A binder for this site on a thioesterase superfamily protein from Natrialba faces two kinds of chemistry side by side. The edge of a β-strand offers backbone groups that need hydrogen-bond partners, while the neighboring helix and loops present aromatic and aliphatic side chains mixed with polar ones. A small protein has to complement both surfaces with a single fold. All structures and binding effects described here come from a model, and none is an experimental finding.

The target sequence is: MSFTRTWTVRFSDTDPFGIAHYPRLIEAIHETSELFLESIGWPLWDLIDVHEIGIPLVSMNFDFTGQVSGGDEVDIRLQTTVGDSSLRFHYRAVHDGTIVFEGTEHRVCVPVNGASSISVPDEFRRALESAAR

The starting design, a 91-residue minibinder, is: SISKSPNGNSLEPGKITINMKVTPELYPYFMDFLYILSIYQYTGDPELAIEKIEELIEKVEEDFPEDDEDAEEFISSLEDIIEDFEEQLEQ

Co-folded model of the target and the binder:
């Protein structure tokens, strides 16, 4: 099971030829993860403020395989894989039936005041795994 | 199936494939790199991209300790990308 949302490319996202800047696409990708977490009852702000854990980025890889332009509607799909202390977010963005982006983020669960990773809390893991199905 | 790039990156405007390890401390520098790629997409100018990436490498070297392994790996990825641009120019 994957989470999907539509990103509409705005004028402010584009260069003088109307093509979206790469940083804006990455921001849309990260916004998709925030929307996903909200949809499963674990909005990022509560993760930090209430549960006192973060999921900072450790690494990512990405392929920009197509361009998108102002006014385009881009469907961004997110699939999550949960390890012991790690989360992997797998993204695919599609416009007009064509893949324009694929990428994977590797994140680790850490206490907001700590330096070392911890196991994903059971309740959070259950929420992530339920959405993955 | 066989990449023309020595390091596996594809650097054609509109079809850019990059693999980089990015940490939270390096994330602002990664965003700087993505703006360099956007400039390259607009200009089609690999020599300008190389120049800008070299400037970014200098900034990371100034801002991070010499023994920071994540910064060293990030810089190595940027150097690989420069090398890939240089090979494209030779063809």
């Amino acid at each position: 099971m994957s989470f999907t949302r539509t990103w509409t490319v705005r004028f402010s996202d584009t260069d003088p030829f109307g093509i979206a800047h790469y940083p804006r696409l990455i921001e849309a990708i990260h916004e998709t993860s925030e929307l996903f977490l909200e949809s499963i009852g674990w909005p990022l702000w509560d993760l930090i403020d209430v549960h006192e854990i973060g999921i900072p980025l450790v690494s990512m890889n990405f392929d920009f395989t197509g361009q998108v332009s102002g006014g385009d509607e881009v469907d961004i799909r997110l699939q999550t894989t949960v390890g012991d202390s790690s989360l992997r977010f797998h993204y695919r963005a599609v416009h007009d039936g064509t893949i324009v982006f694929e990428g994977t983020e590797h994140r680790v669960c850490v206490p907001v005041n700590g330096a070392s990773s911890i196991s994903v809390p059971d309740e959070f893991r259950r929420a992530l795994e339920s959405a993955a199905r | 199936s066989i990449s023309k790039s020595p390091n596996g990156n594809s650097l054609e405007p509109g079809k850019i494939t990059i693999n980089m390890k990015v940490t939270p401390e390096l994330y602002p520098y990664f965003m700087d790199f993505l703006y360099i790629l956007s400039i390259y997409q607009y200009t089609g100018d690999p020599e300008l991209a190389i120049e800008k990436i070299e400037e970014l490498i200098e900034k990371v070297e100034e801002d991070f300790p010499e023994d920071d392994e994540d910064a060293e790996e990030f810089i190595s990825s940027l150097e690989d990308i420069i090398e890939d641009f240089e090979e494209q120019l030779e063809q």

At the outset, the binder's second strand runs along the target's strand edge, with backbone hydrogen bonds from binder I16 to target F64 and from binder I18 to target F62. The binder's first helix covers the adjoining surface, where its L34 lies against target Y22, P23, I26 and F64, and its Y42 reaches target P16 and F17. Mutations always refer to the binder, and each mutant is compared with its parent, the best design up to that point.

The double mutant V22T/Q41E is predicted to be tolerated, with no clear gain or loss. In the parent, binder Q41 rests against target Y22 and Q67 and hydrogen-bonds to them, whereas glutamate keeps only the packing on Y22. In the binder's loop, V22 touches target M60, while threonine meets target L57 and makes a backbone hydrogen bond with target V58. The changes may offset each other, or each may matter little. The parent is retained.

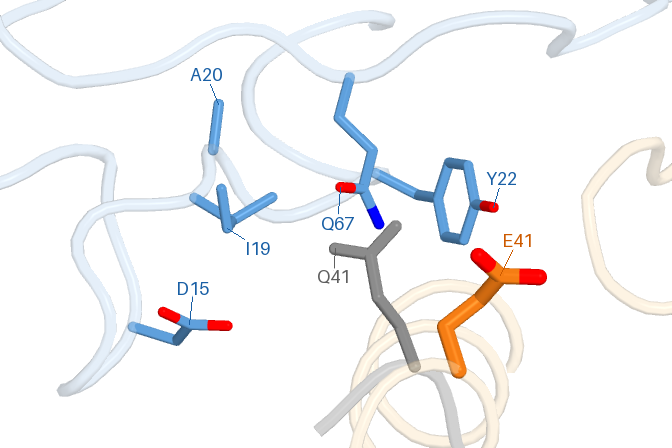
Q41E, with the old side chain in gray, the new one in orange and target residues, including D15, Y22 and Q67, in blue. The close-ups each come from a single predicted structure, whose polar contacts are dashed; the text counts only contacts that most of the models share.

Q41I is expected to enhance affinity. Isoleucine cannot form the glutamine's hydrogen bonds and no longer reaches target Q67, but it still lies against target Y22, whose ring is a plausible partner for a hydrocarbon side chain. Along the strand, binder K15 gains contact with target D63 and T65, and binder T17 hydrogen-bonds to that same aspartate, although some packing on target M60, F62 and F64 is lost. The benefit could therefore be local or reflect a small shift of the whole binder. This mutant becomes the parent.

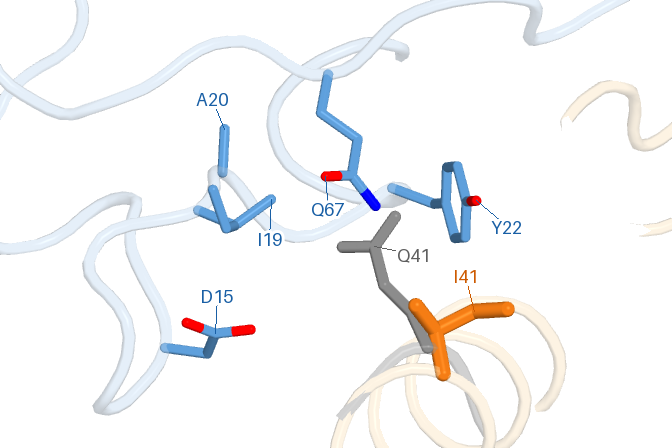
Q41I beside target D15, I19, A20, Y22 and Q67.

I16M, in the binder's second strand, makes binding less likely by the model. Isoleucine fits against target Y22 and F64. Methionine preserves the backbone hydrogen bond to F64 but loses the packing on both rings, which suggests that in this parent the longer, more flexible side chain does not settle between them. The mutation is dropped.

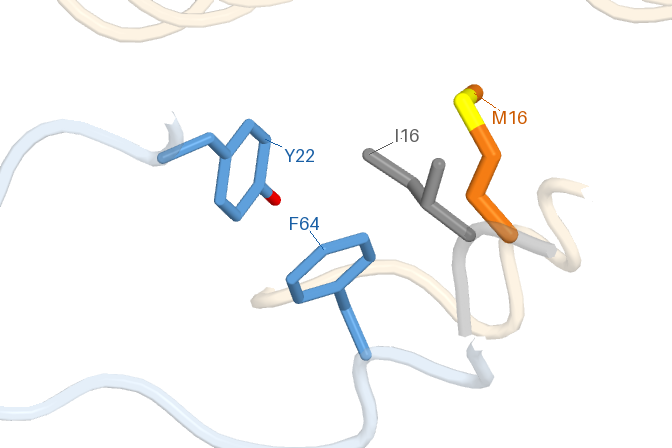
I16M with target Y22 and F64.

The pair Y27F/P46E is predicted to be advantageous. Binder Y27, in the first helix, hydrogen-bonds to target H30 and packs against it and target L57. Phenylalanine gives up the hydrogen bond, keeps the packing and adds target I26, so a wholly nonpolar ring appears to suit this patch. Binder position 46, in the second helix, has no lasting contact with the target as either proline or glutamate, though it could influence the fold. The gain cannot be assigned to one mutation, and both are carried forward.

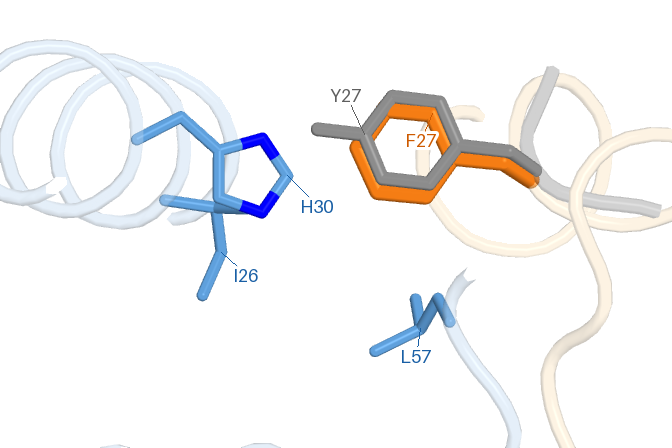
Y27F among target I26, H30 and L57.

The reversion I41Q is expected to reduce affinity sharply. Glutamine stays against target Y22 and recovers a hydrogen bond to it, and binder F27 picks up target M60. Meanwhile, binder K15 loses its salt bridge to target D63 and its packing on target D63 and T65. A restored hydrogen bond evidently need not improve the interface as a whole, perhaps because the binder sits differently. The parent keeps isoleucine.

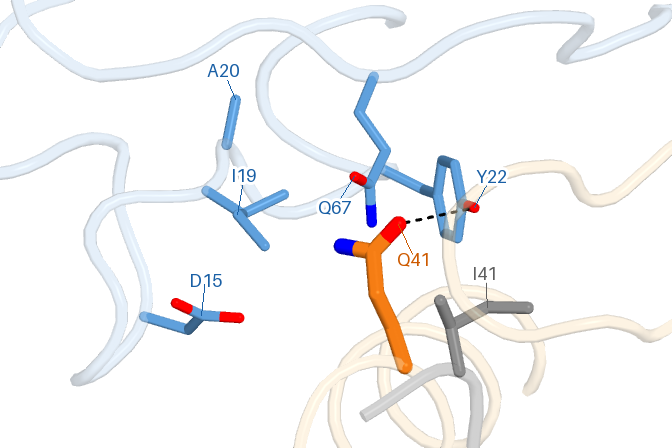
I41Q near target D15, Y22 and Q67.

For I16G/S38G, the prediction is severe damage, and the model finds no reliable placement for the binder. In the parent, I16 packs on target Y22 and F64, while binder S38 touches target H21 and hydrogen-bonds to the backbone of target Y22. Glycine removes these side chains and adds flexibility to both a strand and a helix. Lost contacts and a looser fold are both plausible causes, and the share of each mutation is unknown. Neither is kept.

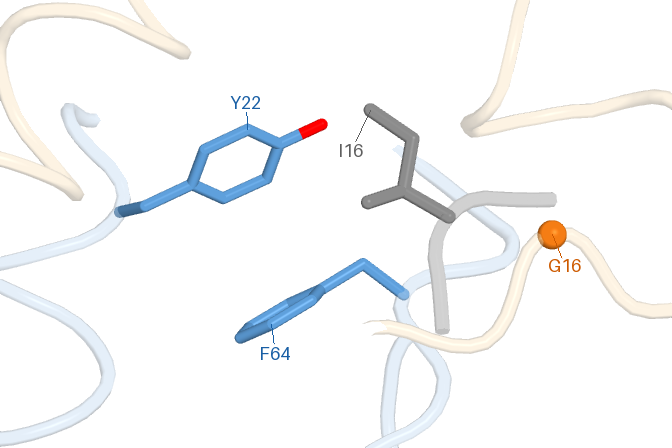
I16G, with the mutant laid onto the parent's pose, beside target Y22 and F64.

The mutant K15M/F27E is far less likely to bind, by the model. Methionine cannot replace the salt bridge from binder K15 to target D63, and it only grazes target F64. Glutamate at binder position 27 leaves target I26 and L57 and scarcely reaches target H30. Putting a carboxylate where a ring covered nonpolar surface is probably costly, but the loss of the lysine may contribute too. The parent stands.

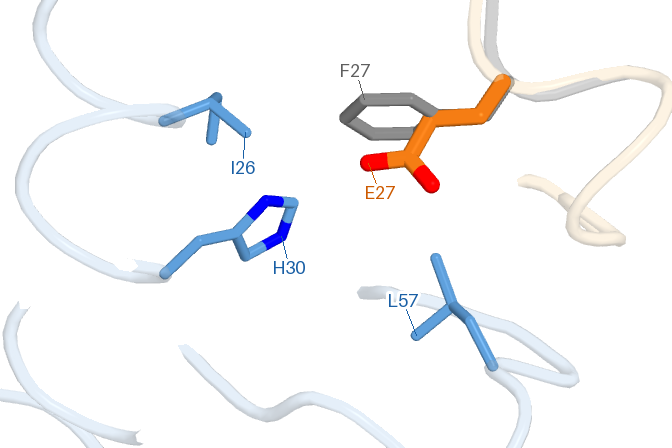
F27E with target I26, H30 and L57.

T23S is predicted to be strongly damaging. This residue sits in the loop between the binder's second strand and first helix, where threonine just brushes target L57 and V58, and serine brushes only L57. The salt bridge between binder K15 and target D63 also disappears. These small contact changes do not explain so large an effect, and the mutant is set aside.

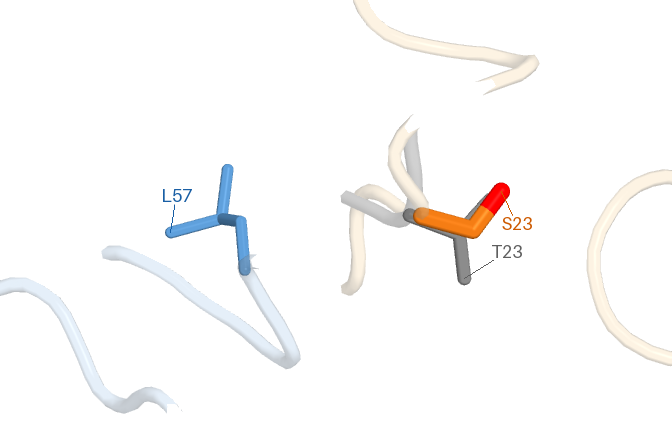
T23S next to target L57.

The triple mutant T23S/L37A/I41Q is expected to enhance affinity. Binder S23 lightly touches target L57 and V58, as threonine did, and binder A37 and Q41 both remain against target Y22. The K15 salt bridge to target D63 is again absent, so its loss is unlikely to be the whole reason for the earlier setbacks.

T23S and I41Q were each strongly damaging in the predictions for this same parent, so the effects do not simply add. Binder positions 37 and 41 lie one helical turn apart, and the small alanine may give glutamine room beside the target's tyrosine. That remains an inference, since L37A is not tested alone and the contacts hardly change. All three mutations pass into the new parent.

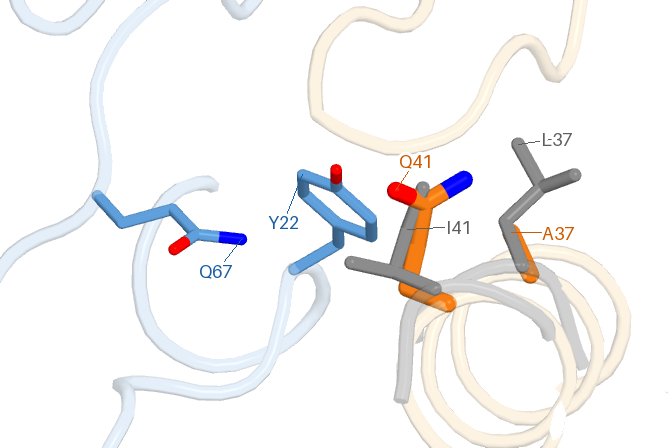
I41Q and L37A with target Y22 and Q67.

With K15A/I16V/N19Q, all in the binder's second strand, expected affinity falls steeply. Alanine loses the lysine's contact with target T65 and only skims target F64. Valine retains the isoleucine's packing on target Y22 and F64 and its backbone hydrogen bond, though with one carbon less. Glutamine still touches target N61 but lacks the hydrogen bond that asparagine made to it. Several modest losses may accumulate here, and the combination is rejected.

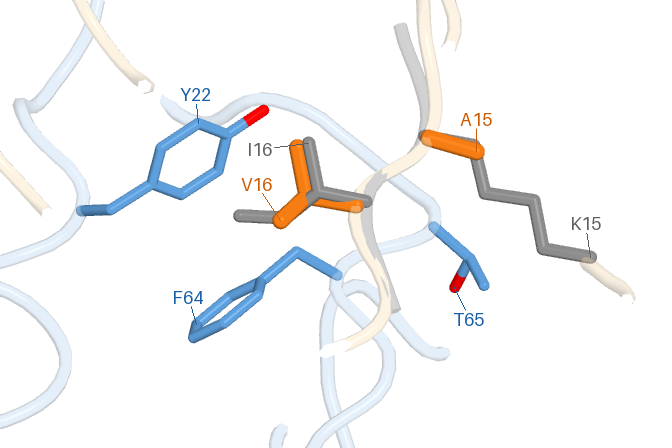
I16V and K15A near target Y22, F64 and T65.

The model predicts that M20K is highly damaging. Both residues form a backbone hydrogen bond with target M60, and elsewhere binder I18 gains contact with that methionine while binder M31 loses target E27. These changes say little about the cause. One possibility is that the binder's methionine occupies a sheltered position, where a charged amine would be poorly solvated. Methionine stays.

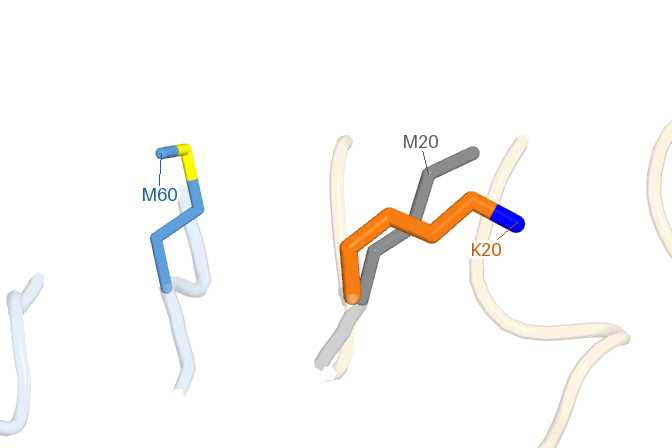
M20K beside target M60.

I18T also makes binding much less likely in the model. The backbone hydrogen bond to target F62 survives, but the isoleucine's packing on target F64 does not. Threonine is β-branched and suits a strand, yet it is shorter and more polar, so it probably covers this aromatic surface poorly. The parent is unchanged.

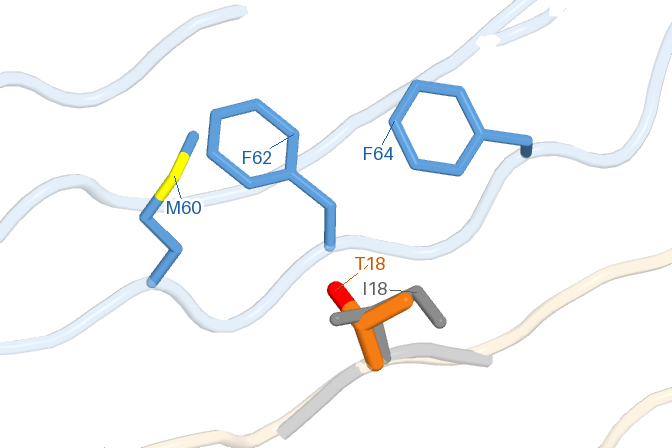
I18T with target M60, F62 and F64.

I16M, made on the present parent, is predicted to be advantageous. This time methionine keeps the packing on target Y22 and F64 as well as the backbone hydrogen bond. Binder I18 gains contact with target F62 and binder Q41 hydrogen-bonds to target Y22, while binder K15 leaves target T65. Since this mutation was first tried, binder positions 37 and 41, which also face the tyrosine, have changed, and the new surroundings may let methionine fit. The mutant takes over as parent.

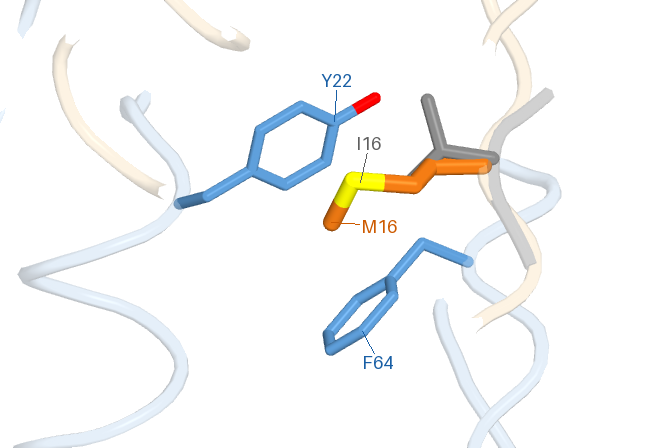
I16M between target Y22 and F64.

L34V is predicted to be tolerated, performing about as well as the parent. Valine meets target Y22, P23 and I26 just as leucine does, and binder S38 shifts its packing from target H21 to Y22. Either aliphatic side chain seems able to cover this part of the target's helix. With no clear gain, leucine is retained.

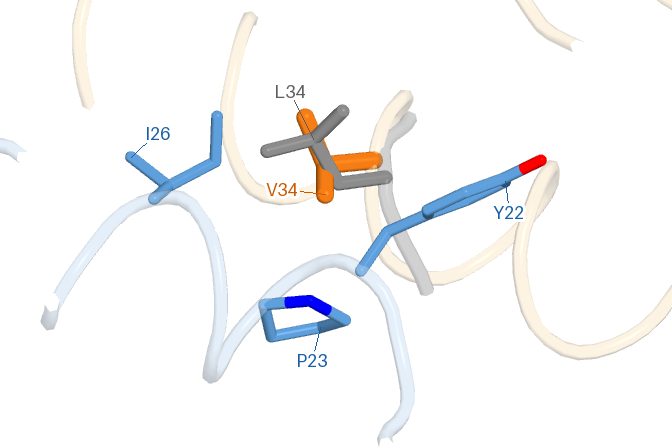
L34V against target Y22, P23 and I26.

A large reduction in affinity is expected for I18W. Tryptophan holds the backbone hydrogen bond to target F62 but loses the isoleucine's packing on target F62 and F64. Binder P24 also parts from target P56, and binder F30 from target I26, as though the bulky indole displaces the binder. Together with I18T, this suggests that the position needs the right size as well as nonpolar character. Isoleucine remains.

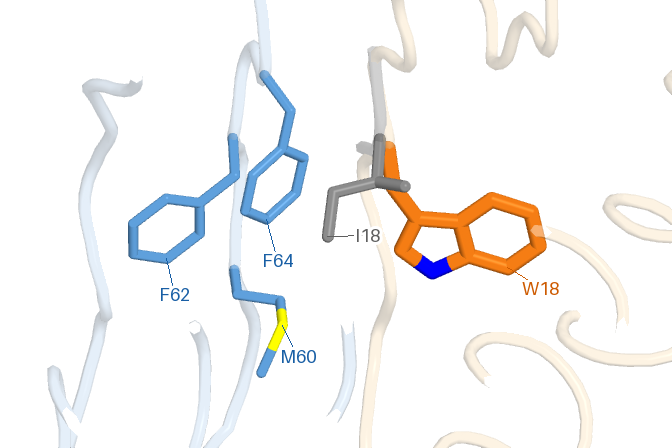
I18W with target M60, F62 and F64.

N19M/S38K is predicted to be very damaging. Methionine touches target N61, as asparagine does. Lysine still contacts target H21 but loses the serine's hydrogen bond to the backbone of target Y22, and the bond from binder Q41 to that tyrosine also goes. A long, charged side chain may fit badly where a small hydroxyl approached the target's main chain, though N19M could share the blame. Neither mutation is adopted.

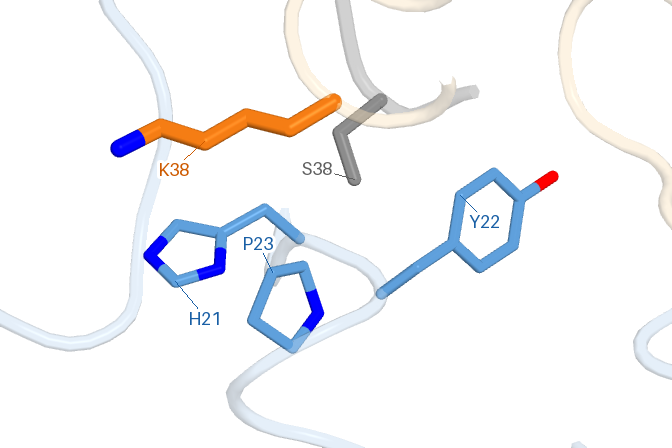
S38K near target H21, Y22 and P23.

The best design overall carries I16M/T23S/Y27F/L37A/P46E, with position 41 back at its original glutamine. By the model it is far more likely to bind than the starting design, and its interface is predicted with confidence.

Its sequence is: SISKSPNGNSLEPGKMTINMKVSPELFPYFMDFLYIASIYQYTGDEELAIEKIEELIEKVEEDFPEDDEDAEEFISSLEDIIEDFEEQLEQ

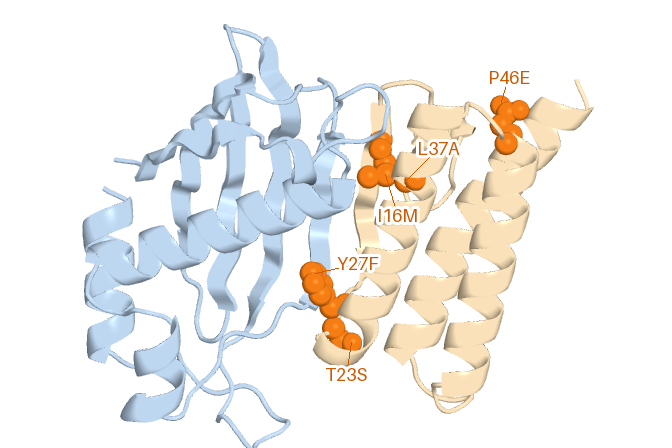
The final complex, with the target in pale blue, the binder in pale orange and side chains that differ from the start as orange spheres.

For this target, the predictions favor a binder strand whose positions 16, 18, 20 and 22 pair through the backbone with target F64, F62, M60 and V58. Binder position 16 needs a nonpolar side chain that reaches target Y22 and F64, with isoleucine or methionine preferred according to its neighbors. Isoleucine is favored at 18 and methionine at 20, while binder T17 and N19 supply polar partners for target D63 and N61.

On the binder's helix, the favored design places phenylalanine at 27 against target I26, H30 and L57, leucine or valine at 34, and serine at 38 beside the backbone of target Y22. Binder positions 37 and 41 are best chosen together, with isoleucine at 41 preferred alongside L37, and glutamine favored in the combination with A37 and S23. The model argues against threonine or tryptophan at 18 and lysine at 20. On the weaker evidence of combined mutants, it also disfavors glutamate at 27, lysine at 38, glycine at 16 and 38, and removal of the binder's K15.